# Fitting a minibinder to a Neodiprion ZMIZ2-like protein

The target is zinc finger MIZ domain-containing protein 2-like from Neodiprion, possibly just one domain of it.

Target sequence: MFDQLSWKESIEKLLLEGIVSKEKSMARITKILSTNTPNNRIQSEINQDTLELEVMEVELPLKCPLSLTRITIPARGCNCEHIQCFDLQSYVMLNYKVKSWKCPICNKNAGLKDLSVDEYIFEILEITTSMSDVERVVIDLTARWKIKISKPNVIDLTSEGDKDCQIIHSIVNLSLE

Starting binder: QKEEEFSKEEIIEVFYFIKEYIKELLKKNGNSKETKQAVKFIIKQLMQIYQEYGPDSEEAKKLLNEILDLLN

A model of the two together, with the target as the first chain:
């Protein structure tokens, strides 16, 4: 149904008819993360209601890998097996010219009929809109997300008078990561 | 439908569009690892167009070289 549409009209159509709901996106994320667990997490959960195996997390960039700008409308192709999105407008505008329709993340086919807008990631982008220093979030196996603290950059705090003591603690922490 | 062919004018327009796109990426983002990856992906798409439609065009060849020079 995208024949004869301008790129703007195609984006409008996707926003009206091509949204993957938050619930579906979260279920997809959980499935992807569970499949990539290296330690057979499902096996070790028998009789355990403690979530001791919730260490598996993935980072999600909020910048489009094609335009290198923050994603405005997060999109993905139906053939993609990753959580990461690209910016819908950037992708569609490029491919109206280039006509290749390949995902910039996994290189699989992602034509207009294959695209969808991810409502879960859209919500993350909306919540973090005013946080220009947030470039990534972390998503866990239950599809909960949190802001990634950019860096444990506590070096400025060591300018206090007890520098020797704090230098030793910093070195130990650094060597363990 | 069968493949939608690029006319000679369309190929030139695409190459100009890509040249400006890459210039803007480099201007805004510098030559970071992320920028290099984005540019490499875009050039890969452009090379497929060039190989299929562009070798008969001296203007497309000149534009391709100008695009590649942006990486130097």
């Amino acid at each position: 149904m995208f024949d004869q549409l301008s790129w703007k009209e195609s984006i409008e159509k996707l926003l009206l008819e091509g949204i993957v709901s938050k619930e579906k996106s979260m279920a997809r994320i959980t499935k992807i993360l569970s499949t990539n667990t290296p330690n057979n997490r499902i096996q070790s959960e028998i009789n355990q209601d403690t979530l001791e195996l919730e260490v598996m997390e993935v980072e999600l960039p909020l910048k489009c890998p094609l335009s290198l700008t923050r994603i405005t409308i997060p999109a993905r192709g139906c053939n993609c097996e990753h959580i990461q999105c690209f910016d819908l407008q950037s992708y569609v505008m490029l491919n109206y010219k280039v006509k290749s329709w390949k995902c910039p993340i996994c290189n699989k086919n992602a034509g207009l009929k294959d695209l969808s807008v991810d409502e879960y990631i859209f919500e993350i982008l909306e919540i973090t809109t005013s946080m220009s220093d947030v470039e990534r979030v972390v998503i866990d196996l239950t599809a909960r997300w949190k802001i990634k603290i950019s860096k444990p950059n506590v070096i400025d705090l060591t300018s206090e008078g007890d520098k020797d003591c704090q230098i030793i603690h910093s070195i130990v922490n650094l060597s363990l990561e | 439908q069968k493949e939608e062919e690029f006319s000679k004018e369309e190929i030139i327009e695409v190459f100009y569009f890509i040249k400006e796109y890459i210039k803007e990426l480099l201007k805004k983002n510098g030559n970071s690892k992320e920028t290099k990856q984005a540019v490499k992906f875009i050039i890969k798409q452009l090379m497929q167009i060039y190989q299929e439609y562009g070798p008969d065009s001296e203007e497309a060849k000149k534009l391709l070289n100008e695009i590649l020079d942006l990486l130097n």

Every structure and binding effect described here is predicted by computation, not measured.

## Helix 2 and the N-terminal end

Round 1. The binder mutations are I to L at position 42 and Q to E at position 48. I42 rests on target L66, while Q48 has no lasting contact. Is predicted binding stronger or weaker?

Result: Stronger, and this becomes the working design. L42 lies against target L94, and E48 grazes target K102. Binder F17 gains target V98, while binder Q45 and I49 lose some packing. Leucine's different branching may suit this hydrophobic patch, or the acid may favor the nearby lysine.

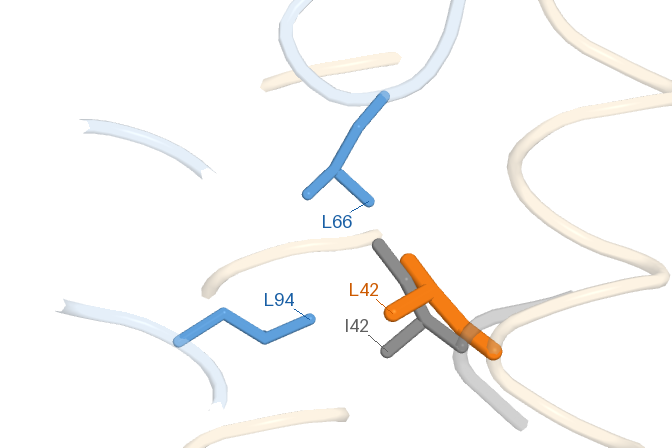
I to L at position 42 near target L66 and L94, with the old side chain gray, the new one orange and target residues blue. Each close-up shows one of several predicted models, with close polar atoms joined by dashes; the text counts only contacts that most of the models share.

Round 2. The binder changes E to T at position 4 and E to D at 10. E4 leans on target K99, which E10 only brushes. Is binding lost in the prediction?

Result: No, it's preserved, and the working design stays. T4 skims target K99 and D10 loses touch, suggesting that these contacts contribute little.

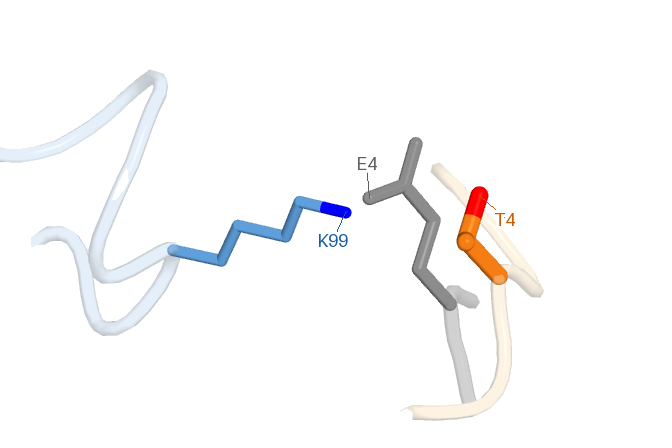
E to T at position 4, beside target K99.

## Helix 1 and the aromatic contacts

Round 3. The mutations are E to P at position 4, E to R at 13, V to D at 14 and L to I at 25. Binder E4 meets target K99, E13 forms a salt bridge with target K97, V14 touches target V98, and L25 covers target S67 and L68. Can this variant out-bind the working design in the model?

Result: No, it falls far short, with no reliable placement, and is dropped. R13 would face a like charge, and D14 would press an acid against a hydrophobic side chain. Either could be costly.

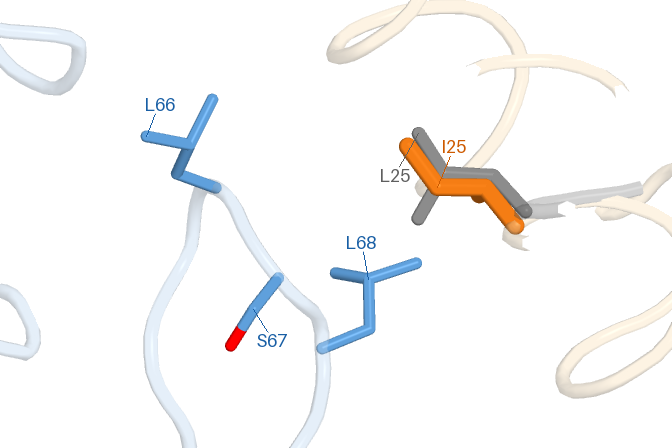
L to I at position 25, overlaid on the earlier pose, with target L66, S67 and L68.

Round 4. The binder takes K to L at position 2, Y to A at 21, F to A at 41 and I to M at 49. K2 makes no regular contact, Y21 lies on target L94, and I49 brushes target V98. F41 sits against target L66, K102, C103 and P104. Does predicted affinity rise or fall?

Result: It falls sharply, leaving the binding mode uncertain, and the variant is set aside. Trimming both aromatic rings to methyl groups probably removes much of the buried surface.

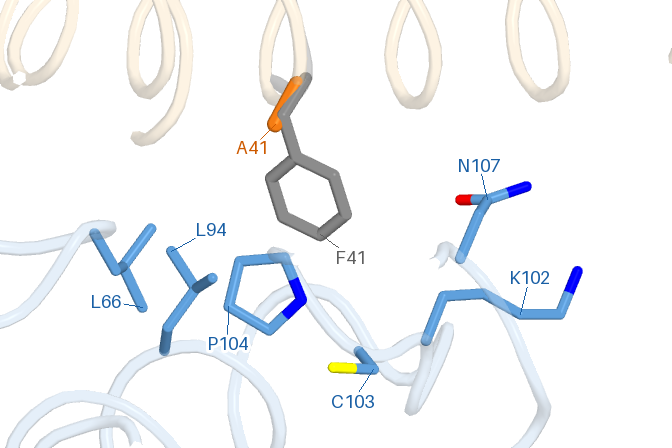
F to A at position 41, overlaid on the earlier pose, near target L66, K102, C103 and P104.

Round 5. The mutations are E to L at position 10, E to D at 13, Y to N at 21 and A to P at 38. Binder E10 grazes target K99, E13 pairs with target K97, Y21 contacts target L94, and A38 skims target P65, L66 and L68. Does modelled binding drop?

Result: Yes, steeply, and the working design stands. No dependable complex emerges. Proline could disrupt helix 2, asparagine lacks tyrosine's broad ring, and the shorter acid may miss its lysine.

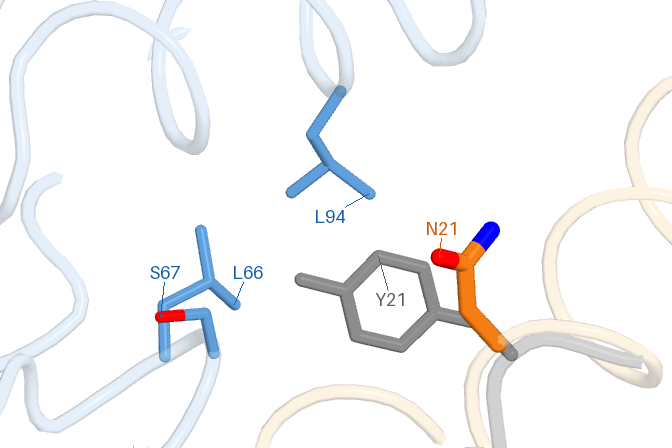
Y to N at position 21, overlaid on the earlier pose, with target L66, S67 and L94.

Round 6. The binder changes F to A at position 6, V to P at 14, L to M at 25 and K to R at 44. The old residues touch target K99, V98, the S67 and L68 pair, and N107, respectively. Is predicted binding stronger or weaker?

Result: Neither; it is about equal, so nothing is adopted. A6 lets go, but P14, M25 and R44 still reach target V98, L68 and N107. The binder resettles, with hydrogen bonds from Y21 to the target's L66 backbone and from Q45 to target N107, which may offset the losses.

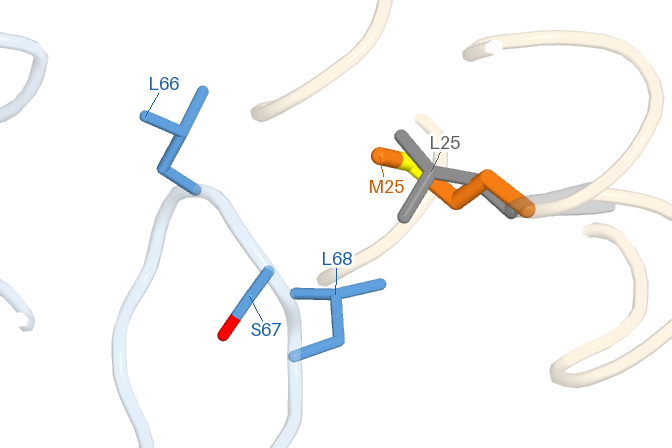
L to M at position 25, near target L66, S67 and L68.

Round 7. The mutations are K to Q at position 2, I to M at 18, E to Q at 34 and F to M at 41. Binder K2 is free, I18 rests on target V98, E34 grazes target L68, and F41 meets target L66 and K102 through P104. Is predicted binding lost?

Result: Yes, it declines severely, no trustworthy arrangement appears, and the variant is discarded. Methionine is hydrophobic but flexible, so it may poorly replace a flat ring at 41 or a branched chain at 18.

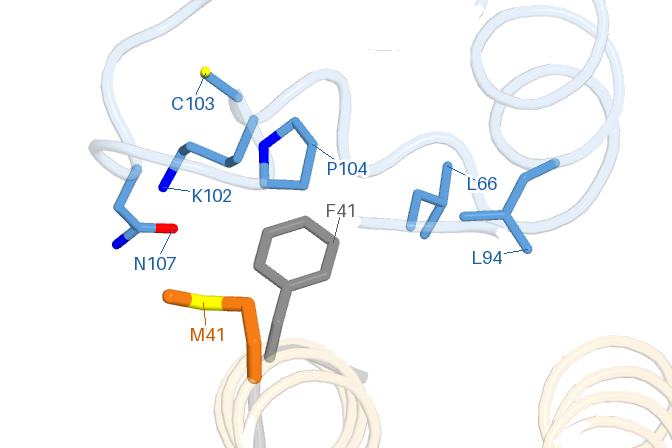
F to M at position 41, among target L66, K102, C103 and P104.

Round 8. The binder takes E to Y at position 4, E to V at 10, F to R at 41 and I to E at 49. E4 and E10 lie by target K99, F41 covers target L66 and K102 through P104, and I49 skims target V98. Can the variant be expected to out-bind the working design?

Result: No, it falls well short, cannot be placed with confidence, and is not kept. The likeliest cause is arginine's charge on a largely nonpolar patch bordered by target K102.

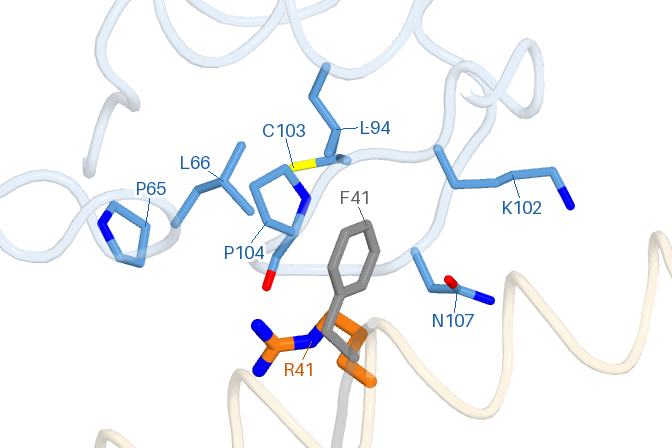
F to R at position 41, overlaid on the earlier pose, near target L66, K102 and P104.

## The edges of the interface

Round 9. The mutations are K to R at position 28, E to D at 34, V to I at 39 and K to G at 44. Binder K28 and V39 have no lasting target partner, E34 brushes target L68, and K44 leans on target N107. Does the variant gain or lose predicted affinity?

Result: It gains affinity and becomes the working design. The binder repositions, with D34 lightly touching target K63 and L68. R28, I39 and G44 make no persistent contact, and binder F17 loses target V98. An acid near target K63 might help, but the contacts do not clearly explain the gain.

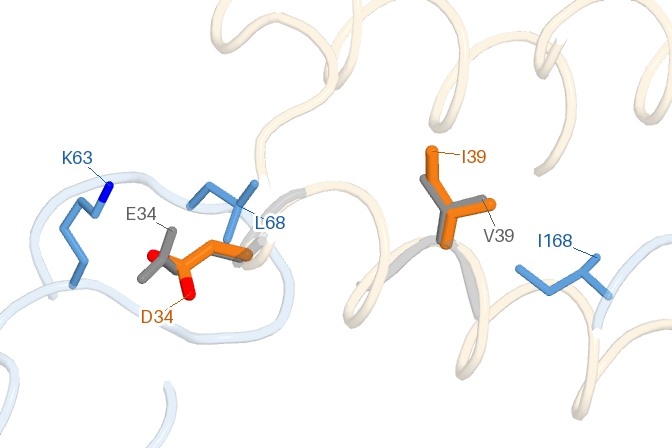
E to D at position 34 and V to I at 39, with the old binder overlaid on the new pose, near target K63, L68 and I168.

Round 10. The binder changes V to M at position 14, N to F at 29, Y to S at 50 and L to V at 64. V14 touches target K97 and V98, N29 target L68, and L64 target L176, while Y50 is unengaged. Does predicted binding drop?

Result: Yes, it drops, and the working design is retained. In an altered pose, F29 adds target T69, and binder F17, Y21 and Q45 gain contacts. However, M14 keeps only target V98, V64 loses target L176, and binder L25 leaves target S67. These losses may outweigh the additions.

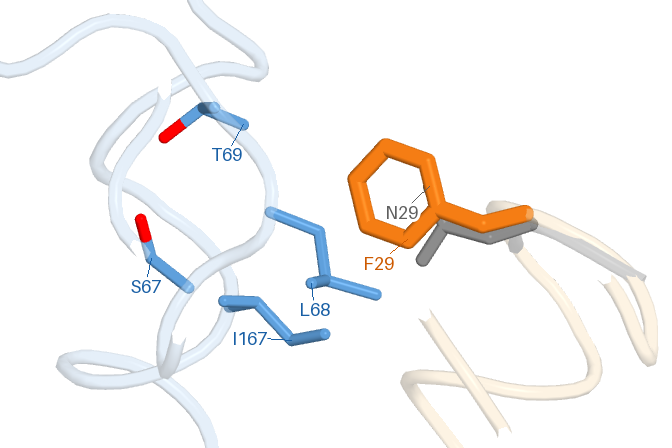
N to F at position 29, with the old binder overlaid on the new pose, near target S67, L68 and T69.

Round 11. The mutations are K to L at position 8, F to Y at 17, I to V at 43 and Q to N at 45. Binder K8 and I43 lack regular contacts, F17 lies across target L94 and K97, and Q45 hydrogen-bonds to target S100. Is modelled binding stronger or weaker?

Result: Neither; it is about equal, and the working design stays. Y17 and N45 keep their partners, probably because the ring and amide survive. V43 reaches target I168, binder Y50 meets target S175, and binder E48 forms a salt bridge with target K102, without net benefit.

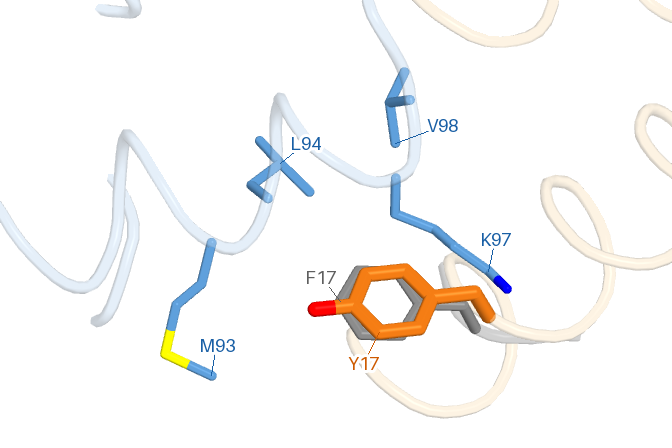
F to Y at position 17, beside target L94, K97 and V98.

## Around target L66

Round 12. The binder takes E to R at position 13, A to V at 38, F to E at 41 and L to M at 42. E13 pairs with target K97, and A38 skims target P65, L66 and L68. F41 covers target L66 and K102 through P104, while L42 spans target L66 and L94. Is binding lost in the prediction?

Result: Yes, it declines heavily, with no credible docking, and the variant is dropped. Burying an acid at 41 and reversing the charge at 13 are both plausible causes.

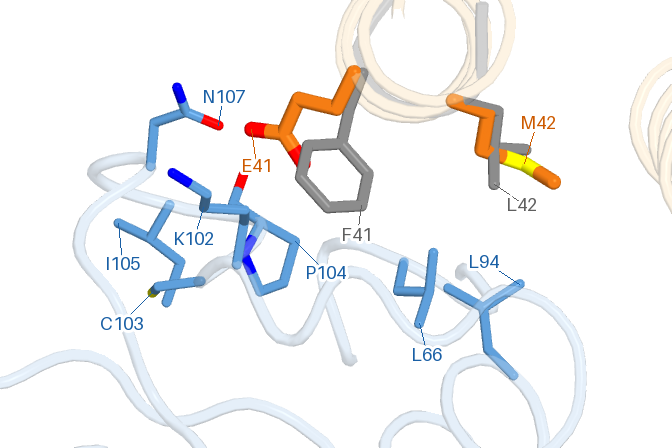
F to E at position 41 and L to M at 42, overlaid on the earlier pose, near target L66, L94 and P104.

Round 13. The mutations are L to M at position 42, Q to H at 45, K to R at 61 and L to F at 68. Binder L42 spans target L66 and L94, and Q45 hydrogen-bonds to target S100. Binder K61 and L68, in helix 3, have no stable target contact. Can this variant out-bind the working design in the model?

Result: No, it falls far short and is set aside. H45 keeps the hydrogen bond, and binder Y21 and E48 gain polar contacts as the binder moves. Yet M42 loses target L66, and binder T35 loses target L68. Poorer hydrophobic fit may be responsible, or binder F68 may disturb the fold.

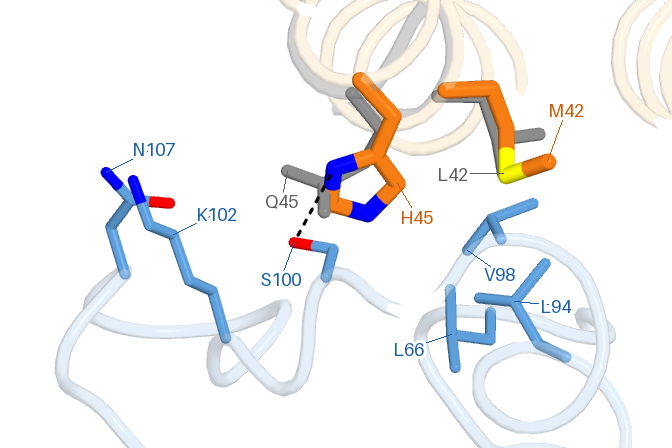
Q to H at position 45 and L to M at 42, near target L66, L94 and S100.

Round 14. The binder changes K to S at position 36, F to K at 41, Q to S at 51 and L to A at 68. Only F41 consistently touches the target, at L66 and K102 through P104. Does predicted affinity rise or fall?

Result: It falls sharply, the placement is unreliable, and the working design stands. Lysine probably cannot replace the ring's nonpolar surface, though binder A68 could also loosen the helical bundle.

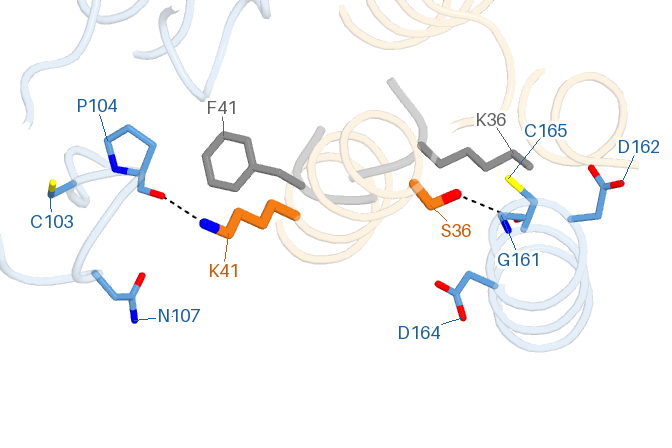
F to K at position 41 and K to S at 36, overlaid on the earlier pose, with target C103, P104, N107 and D162.

Round 15. The mutations are F to T at position 6, Y to L at 21, L to F at 25 and K to E at 40. Binder F6 rests on target K99, Y21 now just brushes target L66, S67 and S90, L25 covers target S67 and L68, and K40 is free. Does modelled binding drop?

Result: Yes, substantially, and the variant is not kept. T6 lets go, L21 grazes target L94, and F25 keeps its partners. The binder shifts, bringing A38 onto target L68 and E48 into a salt bridge with target K102. Losing tyrosine or crowding position 25 may spoil the fit, but the contacts leave this unresolved.

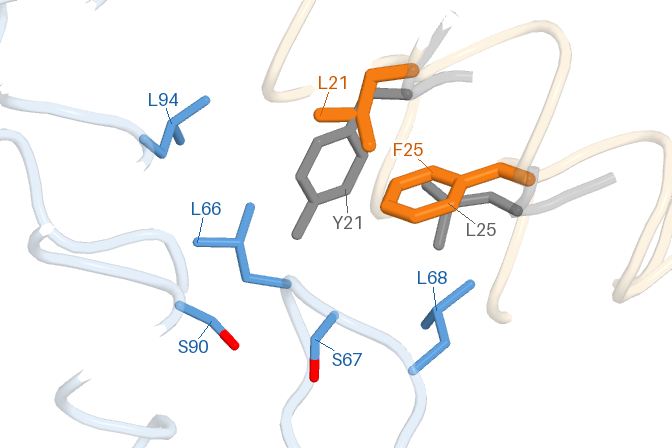
L to F at position 25 and Y to L at 21, near target L66, S67, L68 and L94.

## The whole interface

The best design is the round 9 variant, which also carries both round 1 mutations. It is predicted to bind far better than the starting binder, with a confidently modelled interface.

Final binder: QKEEEFSKEEIIEVFYFIKEYIKELLKRNGNSKDTKQAIKFLIGQLMEIYQEYGPDSEEAKKLLNEILDLLN

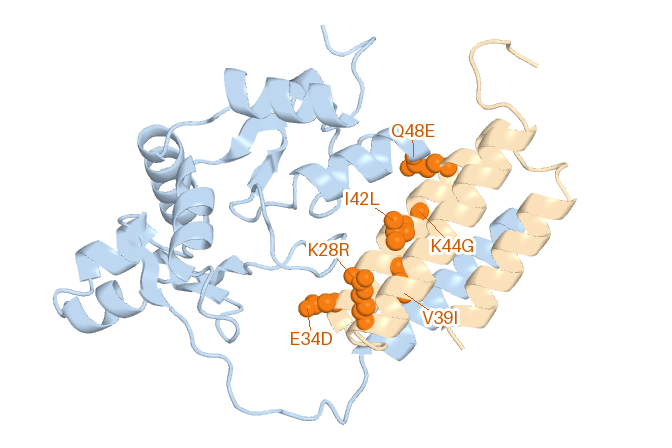
The final complex, with the target pale blue, the binder pale orange and side chains that differ from the start as orange spheres.

The predictions favor a hydrophobic center. Binder F41 covers target L66 and K102 through P104, L42 spans target L66 and L94, and F17, for which tyrosine appears acceptable, lies on target L94 and K97. Binder V14 and I18 cover target V98, while L25, N29 and T35 surround target L68 and L64 reaches target L176. Among polar contacts, they favor glutamate at binder position 13 facing target K97, and an amide at 45 for target S100. The binder's contacts with target K99 seem more dispensable.

They disfavor replacing binder F41, Y21 or E13, or putting methionine at 42. Every such variant is predicted to bind far more weakly, although each also carries other mutations. Added hydrogen bonds or salt bridges do not by themselves ensure stronger predicted binding, so preserving the hydrophobic fit appears to come first.